Mutating a minibinder against archaeal ribosomal protein eL33

The starting design was a helical minibinder of 92 residues, set against eL33, a protein of the large ribosomal subunit of Archaea. All structures and changes in binding described here were computed predictions, and none was measured in an experiment.

Target sequence: MKGKVMNYRGGRRTQKTNQMIIAPEKSSSRDDASKLVGKKVEWTTPGGKKINGEVSRVHGGKGYIIARFEKGLPGQSLGTEVEIRD

Starting design: QLRALIIKNMFVATDIEDLIEAGMQGSPAMEAAIRRKFVVLGEMERVSPRHGRYIREMRNLLARIASGRQSRRENEDSIERIFDYIEAVRKQ

Here is the predicted structure of the unmutated complex.
Amino acid sequence: MKGKVMNYRGGRRTQKTNQMIIAPEKSSSRDDASKLVGKKVEWTTPGGKKINGEVSRVHGGKGYIIARFEKGLPGQSLGTEVEIRD
Amino acid sequence: QLRALIIKNMFVATDIEDLIEAGMQGSPAMEAAIRRKFVVLGEMERVSPRHGRYIREMRNLLARIASGRQSRRENEDSIERIFDYIEAVRKQ
Repeated sequence: MKGKVMNYRGGRRTQKTNQMIIAPEKSSSRDDASKLVGKKVEWTTPGGKKINGEVSRVHGGKGYIIARFEKGLPGQSLGTEVEIRD
Repeated sequence: QLRALIIKNMFVATDIEDLIEAGMQGSPAMEAAIRRKFVVLGEMERVSPRHGRYIREMRNLLARIASGRQSRRENEDSIERIFDYIEAVRKQ
């Protein structure tokens, strides 16, 4: 399943660049998003290297999620796709 | 099962987070969300007593939010720690 990287998780006491708000392509409700919690997430750099993460929780009521990545994603990740899988 | 209660606890924590971000500390909506959160923590404790220490910590953090004595920033920190404990329960 695909998802779009929407933004860094901002507005917290500690700004964490390894946590991203993601819009999964088939997720429009909180219930849809909850089914994704615990799934693996993978972002591929333009150079073909992969940064792995995990869906950690739901975000809002419109089907968005927060994913925690093993390291911070660069700003060029915004608006790009991630792979969400078991 | 426990996963369903974890998700239910996550939904109510998200409601509280949204209310904090909307500046609605002390509102009737916040009071109702806090009451719901205490209820769903009790449900989780009955289903999974081995997580009692995590649930106690979440209760303590929730009580701080409920007191009305914390700043918005402190409430944001408290709800974030509640999410961390929910994640800890999920990963056990």

The binder met the target with helices 1 and 4. On helix 1, Arg3 hydrogen bonded to the backbone of target Val37, while Ile7, Met10 and Phe11 covered a patch formed by target Arg30, Ser34, Val37, Arg57 and Val58. Binder Asp15 formed a salt bridge with target Arg30, and binder Glu17 with target Arg12 and Arg57. On helix 4, Asp77 paired with target Arg13, Glu80 with target Arg9 and Arg57, and Glu87 with target Arg68. Binder Phe83 lay against target Arg57, and binder Arg90 and Lys91 paired with target Glu54.

1. With T14D+E80M, computed binding went down sharply from the starting design. Binder Thr14 had only grazed target Arg30, Val58 and Gly60, whereas binder Glu80 had formed salt bridges with target Arg9 and Arg57. Losing those bridges may have hurt, but the variant could not be placed reliably on the target, and the effects of the two mutations could not be separated. Neither was kept.

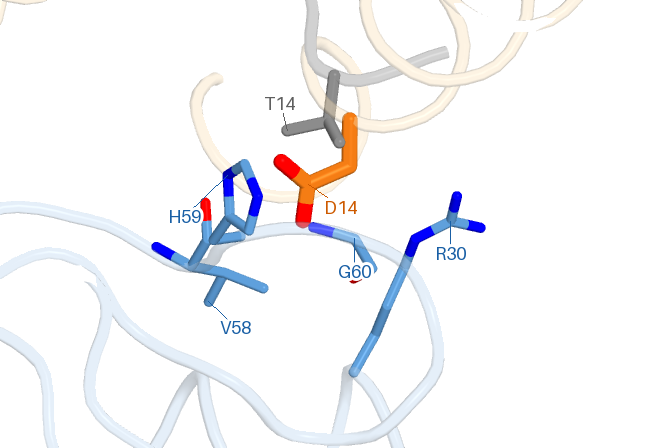
T14D is shown near target Arg30, Val58, His59 and Gly60, with the old side chain in gray, the new one in orange and target residues in blue. Here and below, any dashes link polar atoms that lie close in one sampled model; the description keeps to bonds found in a majority of the models.

2. F11E+D77H sent computed binding far down from the start. Binder Phe11 had rested on target Arg30, Ser34 and Val58, and binder Asp77 had paired with target Arg13. No dependable arrangement of the complex emerged. Putting a charge in place of a packed ring was a plausible cause, although removing the acid at position 77 may also have counted.

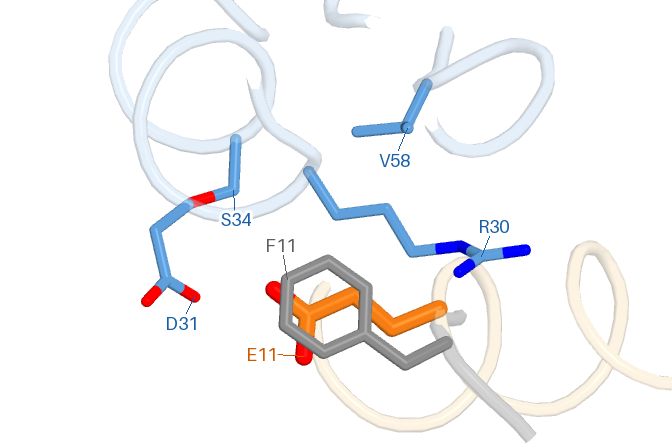
F11E is shown with target Arg30, Asp31, Ser34 and Val58.

3. Computed binding went down with F11Y+R50K, so the starting design stayed in place. Binder Arg50 sat in a loop without lasting target contact, while tyrosine added a hydroxyl to the ring that had lain on target Arg30, Ser34 and Val58. That polar group may have fitted poorly, but the binder's position was uncertain and neither mutation was tested alone.

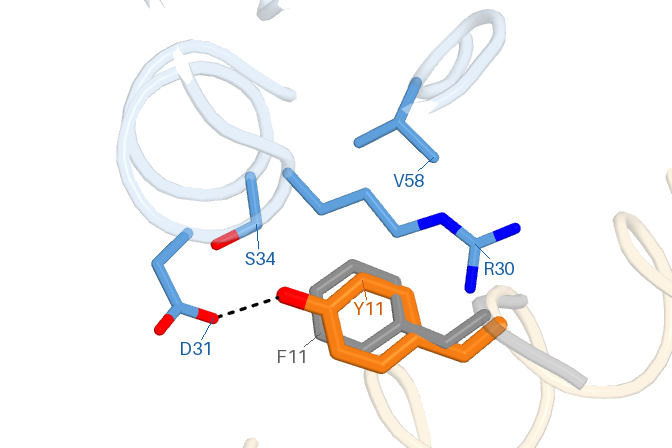
F11Y is shown beside target Arg30, Asp31, Ser34 and Val58.

4. The single mutation N60R brought computed binding up, and this became the best design so far. Position 60 lay on binder helix 3, where neither asparagine nor arginine made steady contact with the target. The contacts therefore did not explain the gain. Arginine generally suits a helix better than asparagine, so an effect on the binder's own fold was one possibility.

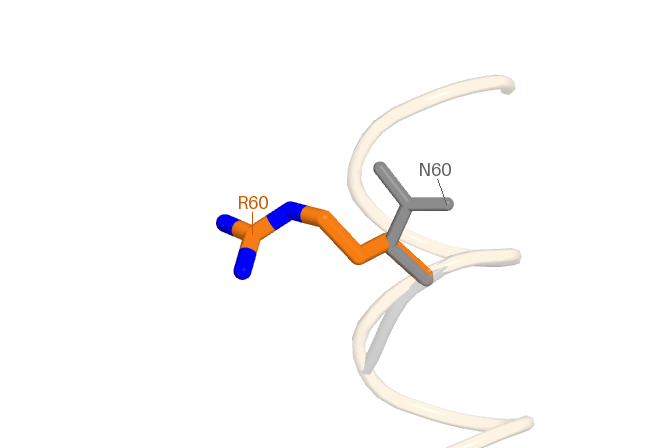
N60R is shown with no target residue near enough to draw.

5. When T14D+E80M was added to the design carrying N60R, computed binding went down steeply. Binder Thr14 had rested on target Gly60; Asp14 hydrogen bonded to that residue's backbone and paired with target Arg30 and Arg57. Binder Met80 lay against target Arg9 and Lys16, giving up the salt bridges from Glu80 to these residues and to Arg57. Elsewhere, binder Asp84 gained a bridge to target Arg68, but binder Arg3, Ile7 and Glu17 lost contacts with target Val37, Ser34 and Arg12, respectively. The losses apparently outweighed the gains, and the pair was dropped.

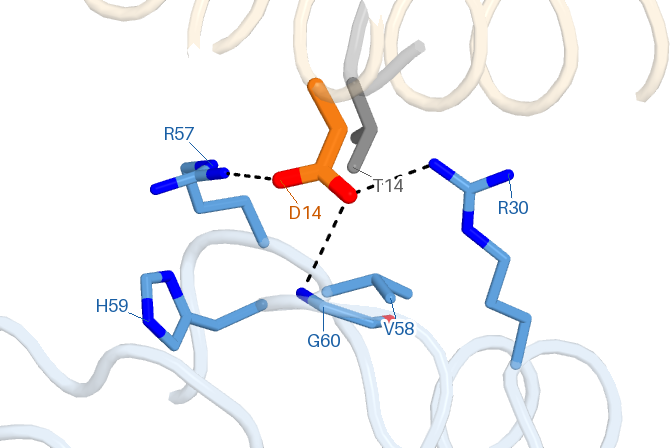
T14D is shown with target Arg30, Arg57, Val58, His59 and Gly60.

6. R3F+R73E took computed binding far down from the best design so far and was discarded. Binder Arg3 had hydrogen bonded to the backbone of target Ser34 and Val37, which a phenylalanine side chain cannot do. Binder Arg73, on helix 4, had leaned on target Arg13. The variant had no reliable placement, and either mutation could have been responsible.

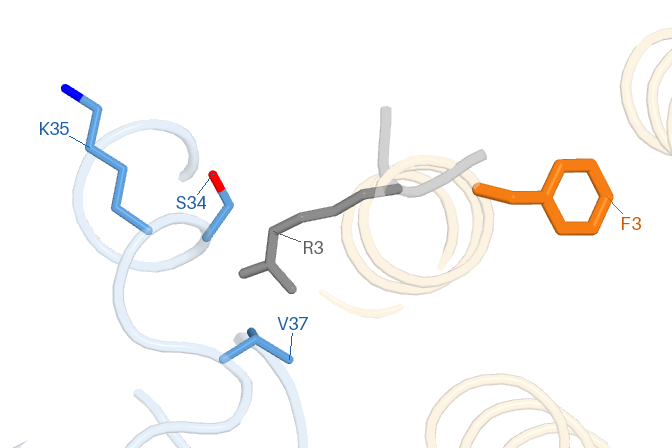
R3F, overlaid on the earlier design's pose, is shown with target Ser34, Lys35 and Val37.

7. With T14D+G52S, computed binding went up, and both mutations were carried forward alongside N60R. Where binder Thr14 had simply touched target Gly60, Asp14 hydrogen bonded to its backbone, lay against target Val58 and formed salt bridges with target Arg30 and Arg57. Binder Phe11 also gained contact with target Asp31. A short acid between two arginines offered a likely explanation. However, G52S on helix 3 could have contributed, even though neither residue there made steady target contact.

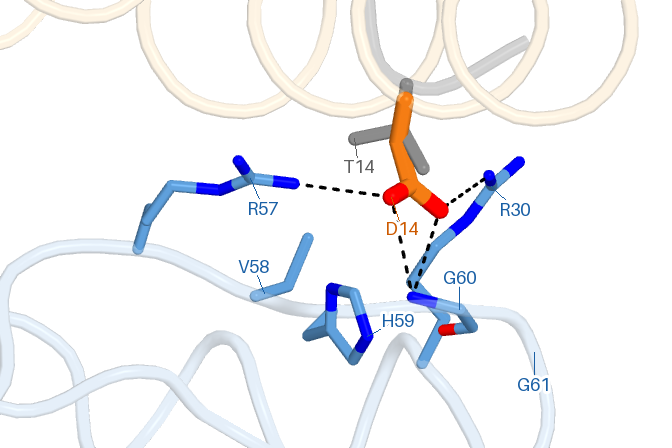
T14D is shown among target Arg30, Arg57, Val58, His59, Gly60 and Gly61.

8. E17F drove computed binding down by a large margin and was not kept. Binder Glu17 had paired with target Arg12 and Arg57, whereas Phe17 merely brushed target His59. Binder Asp14 also lost its bridge to target Arg57, and binder Phe11 its contact with target Asp31. This basic part of the target seemed to need a complementary charge more than a large nonpolar surface.

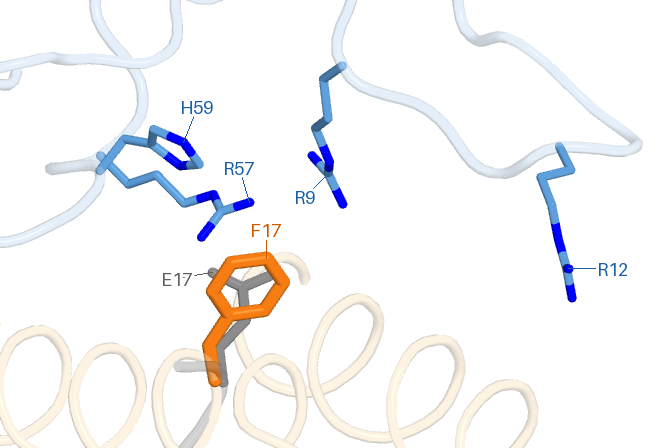
E17F is shown with target Arg9, Arg12, Arg57 and His59.

9. Computed binding went up with A33L+E80M, and both mutations joined the best design so far. Position 33, on binder helix 2, had no steady target contact before or after. Binder Met80 still lay against target Arg9 but lacked the bridges Glu80 had made to target Arg12 and Lys16. Binder Phe11 also lost contact with target Asp31, and binder Glu17 with target Arg12, so the contacts did not account for the gain. Asp14 and Met80, unfavorable together in designs 1 and 5, were now accompanied by Ser52 and Leu33, suggesting that their effect depended on the rest of the binder.

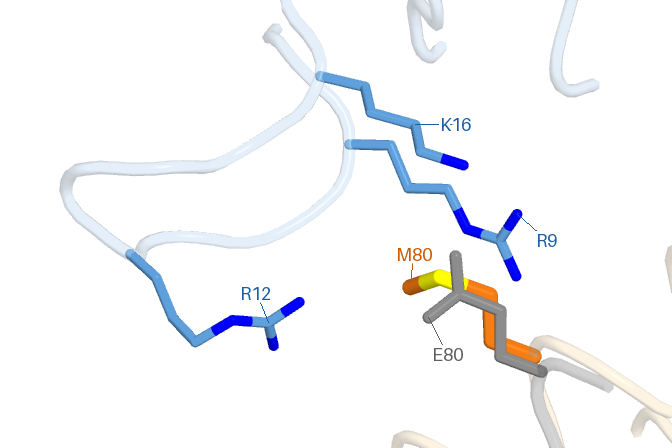
E80M is shown with target Arg9, Arg12 and Lys16.

10. After F11V, computed binding went down sharply. Binder Phe11 had spanned target Arg30, Ser34 and Val58, with a backbone hydrogen bond to Arg30; valine retained only the packing against Arg30. Binder Ile7 gained contact with target Val37 and binder Asp14 with target His59, but binder Met10 lost target Val58. Valine was probably too small to fill the site, and Phe11 stayed.

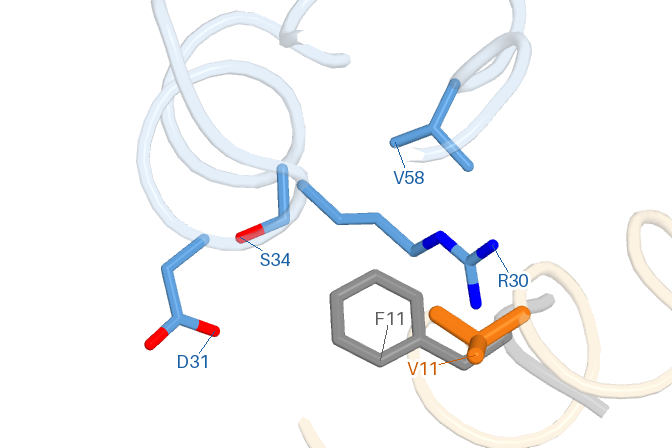
F11V is shown with target Arg30, Asp31, Ser34 and Val58.

11. M10W+F83T brought computed binding far down and was set aside. Binder Met10 had fitted against target Val37, Arg57 and Val58, with binder Phe83 also lying on Arg57. The new complex was too uncertain to interpret. Rigid tryptophan may have crowded a site suited to flexible methionine, threonine may have offered too little surface, or both.

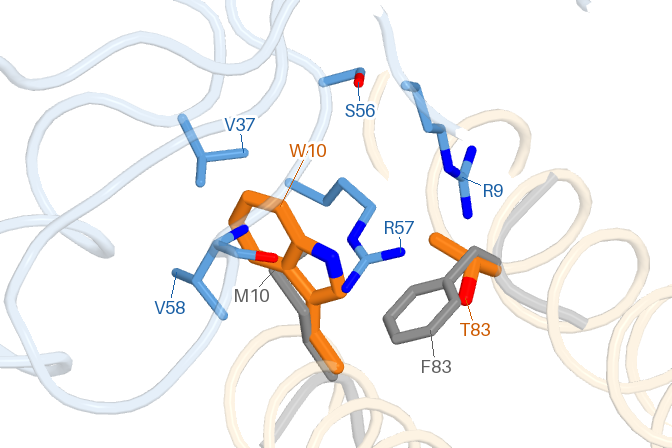
M10W+F83T, overlaid on the earlier design's pose, is shown with target Arg9, Val37, Ser56, Arg57 and Val58.

12. With R3K, computed binding went down. Binder Arg3 had hydrogen bonded to the backbone of target Ser34 and Val37, but Lys3 found no lasting partner. Since the positive charge was preserved, the reach and hydrogen bonding geometry of the guanidinium group probably mattered. Arginine was retained.

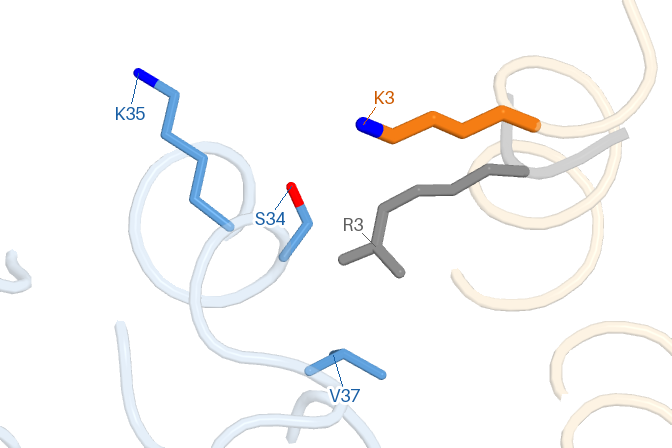
R3K is shown with target Ser34, Lys35 and Val37.

13. F83Q sent computed binding steeply down and was rejected. The ring of binder Phe83 had lain against target Arg57, and with glutamine the binder had no well-defined position. Aromatic rings pack well against arginine, and this single mutation suggested that a polar amide was a poor substitute. The same loss of the ring may have contributed in design 11.

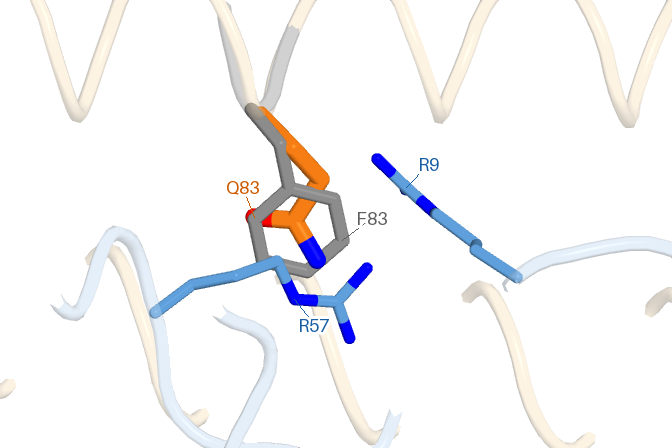
F83Q, overlaid on the earlier design's pose, is shown with target Arg9 and Arg57.

14. Computed binding went down with R90H. Like Arg90, binder His90 touched target Val37, but it made no salt bridge to target Glu54. Binder Lys91 lost its bridge to that glutamate too, while binder Glu87 gained contact with target Ser56. Histidine, shorter and mostly uncharged, apparently could not sustain the charge pairing, and Arg90 stayed.

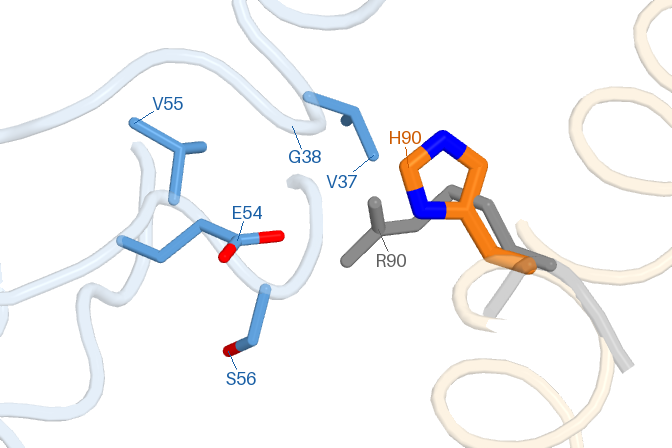
R90H is shown with target Val37, Gly38, Glu54, Val55 and Ser56.

15. For M10E+R90W, computed binding went down greatly, and neither mutation was kept. The first put a charge where binder Met10 had touched target Val37, Arg57 and Val58, a partly nonpolar surface. The second removed the charge that had paired with target Glu54. Either could have been costly, but no trustworthy bound structure was obtained.

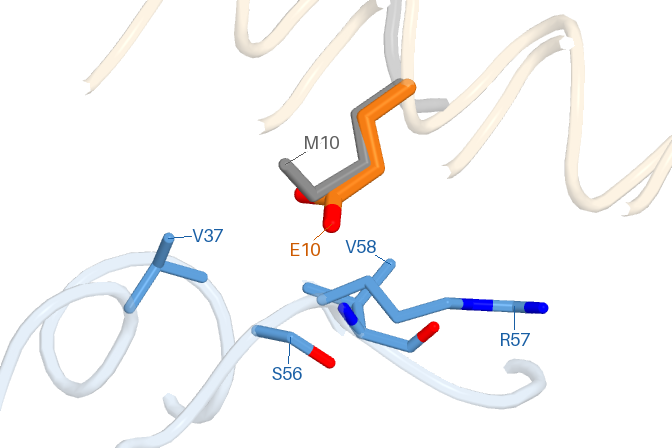
M10E, overlaid on the earlier design's pose, is shown with target Val37, Ser56, Arg57 and Val58.

16. F11R+K91Q pulled computed binding far down and was discarded. Replacing binder Phe11 with arginine would have brought a positive charge beside target Arg30, while glutamine could not keep the salt bridge from binder Lys91 to target Glu54. Repulsion and lost packing were plausible causes, though the variant's placement was unresolved and the two effects were not separated.

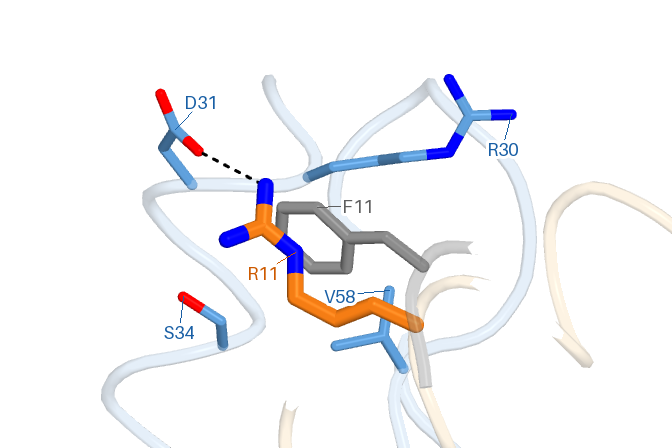
F11R is shown with target Arg30, Asp31, Ser34 and Val58.

17. With F11I, computed binding went down sharply, and Phe11 was retained. Binder Ile11 touched only target Arg30, losing the backbone hydrogen bond and the packing against target Ser34 and Val58. As with valine, binder Ile7 gained target Val37 while binder Met10 lost target Val58. Hydrophobicity alone seemed insufficient without the ring's length and flat shape.

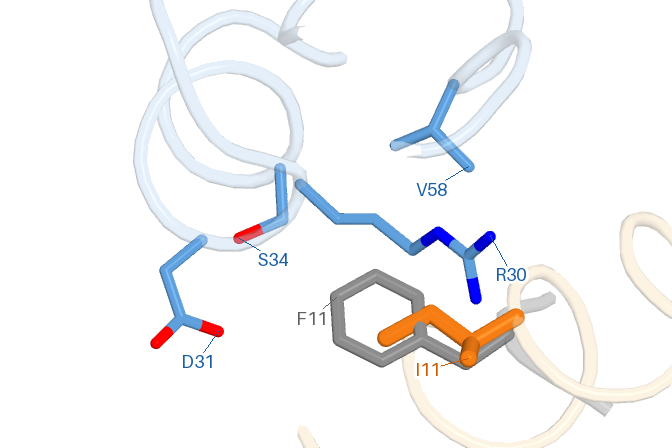
F11I is shown beside target Arg30, Asp31, Ser34 and Val58.

18. D84W moved computed binding down and was not carried forward. Binder Asp84, on helix 4, had formed a salt bridge with target Arg68, whereas Trp84 made no consistent target contact. The larger side chain apparently gave nothing in return for the lost charge pair.

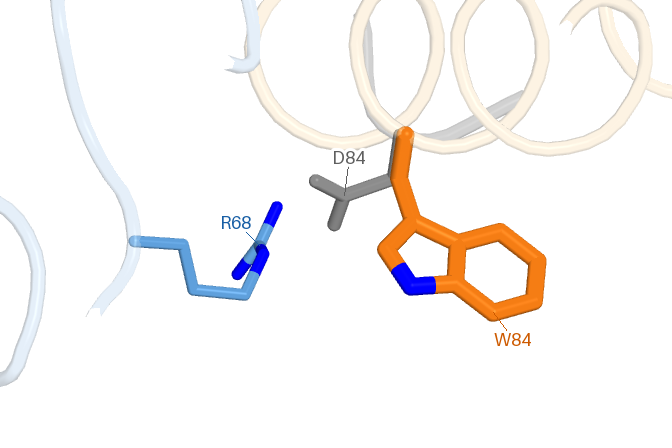
D84W is shown with target Arg68.

19. D14T+M80E restored two starting residues, and computed binding went far down. Binder Glu80 formed salt bridges with target Arg9 and Arg57, where Met80 had only rested on Arg9. Binder Thr14, however, just skimmed target Arg30, Val58 and Gly60, without the salt bridges and hydrogen bond of Asp14. Losing that network was a likely cause, though the comparison supported Asp14 and Met80 only as a pair.

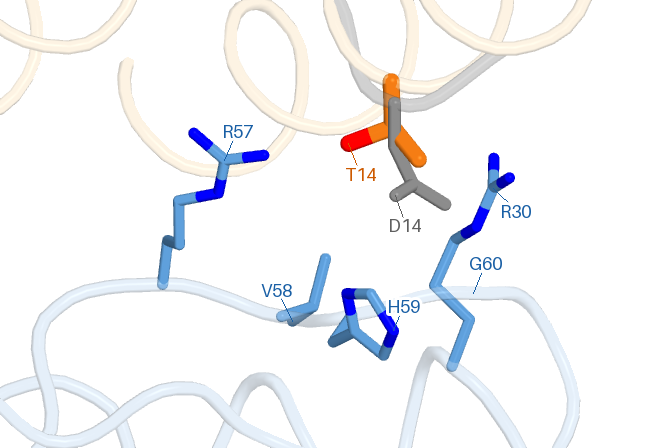
D14T is shown with target Arg30, Arg57, Val58, His59 and Gly60.

The best design overall was design 9, carrying T14D+A33L+G52S+N60R+E80M. Its computed binding was far above that of the start, and its interface was predicted with confidence.

Final design: QLRALIIKNMFVADDIEDLIEAGMQGSPAMEALIRRKFVVLGEMERVSPRHSRYIREMRRLLARIASGRQSRRENEDSIMRIFDYIEAVRKQ

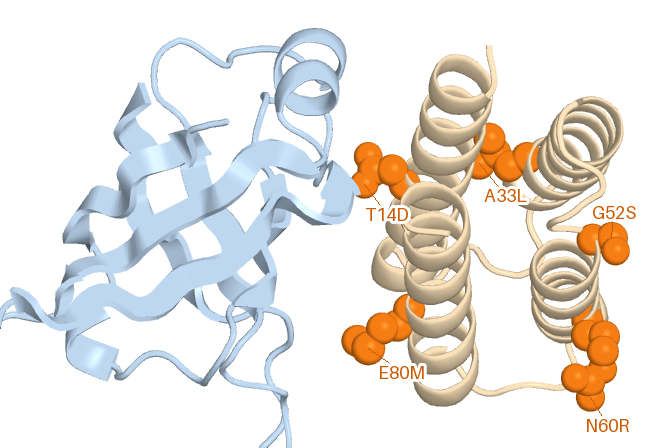
The whole final complex is shown with the target in pale blue, the binder in pale orange and side chains that differ from the start as orange spheres.

For this target, the predictions favored a closely fitted nonpolar center made of binder Met10, Phe11 and Phe83, lying over target Arg30, Ser34, Val37, Arg57 and Val58. The evidence was clearest for the two phenylalanines, since Met10 was never changed alone. Around that center they favored binder acids facing the target's arginines: Asp14 between Arg30 and Arg57, Glu17 at Arg57, and Asp84 at Arg68. Arginine was preferred at binder position 3, for hydrogen bonds to the target backbone, and at position 90, for pairing with target Glu54. Binder Met80 was favored only in combination with other mutations, and binder Leu33, Ser52 and Arg60 came with gains that direct contacts did not explain. The changes to avoid, by these predictions, were smaller or more polar residues in place of the two rings, bulky aromatics in place of the paired acids, and substitutes for Arg3 or Arg90, even one as similar as lysine at position 3.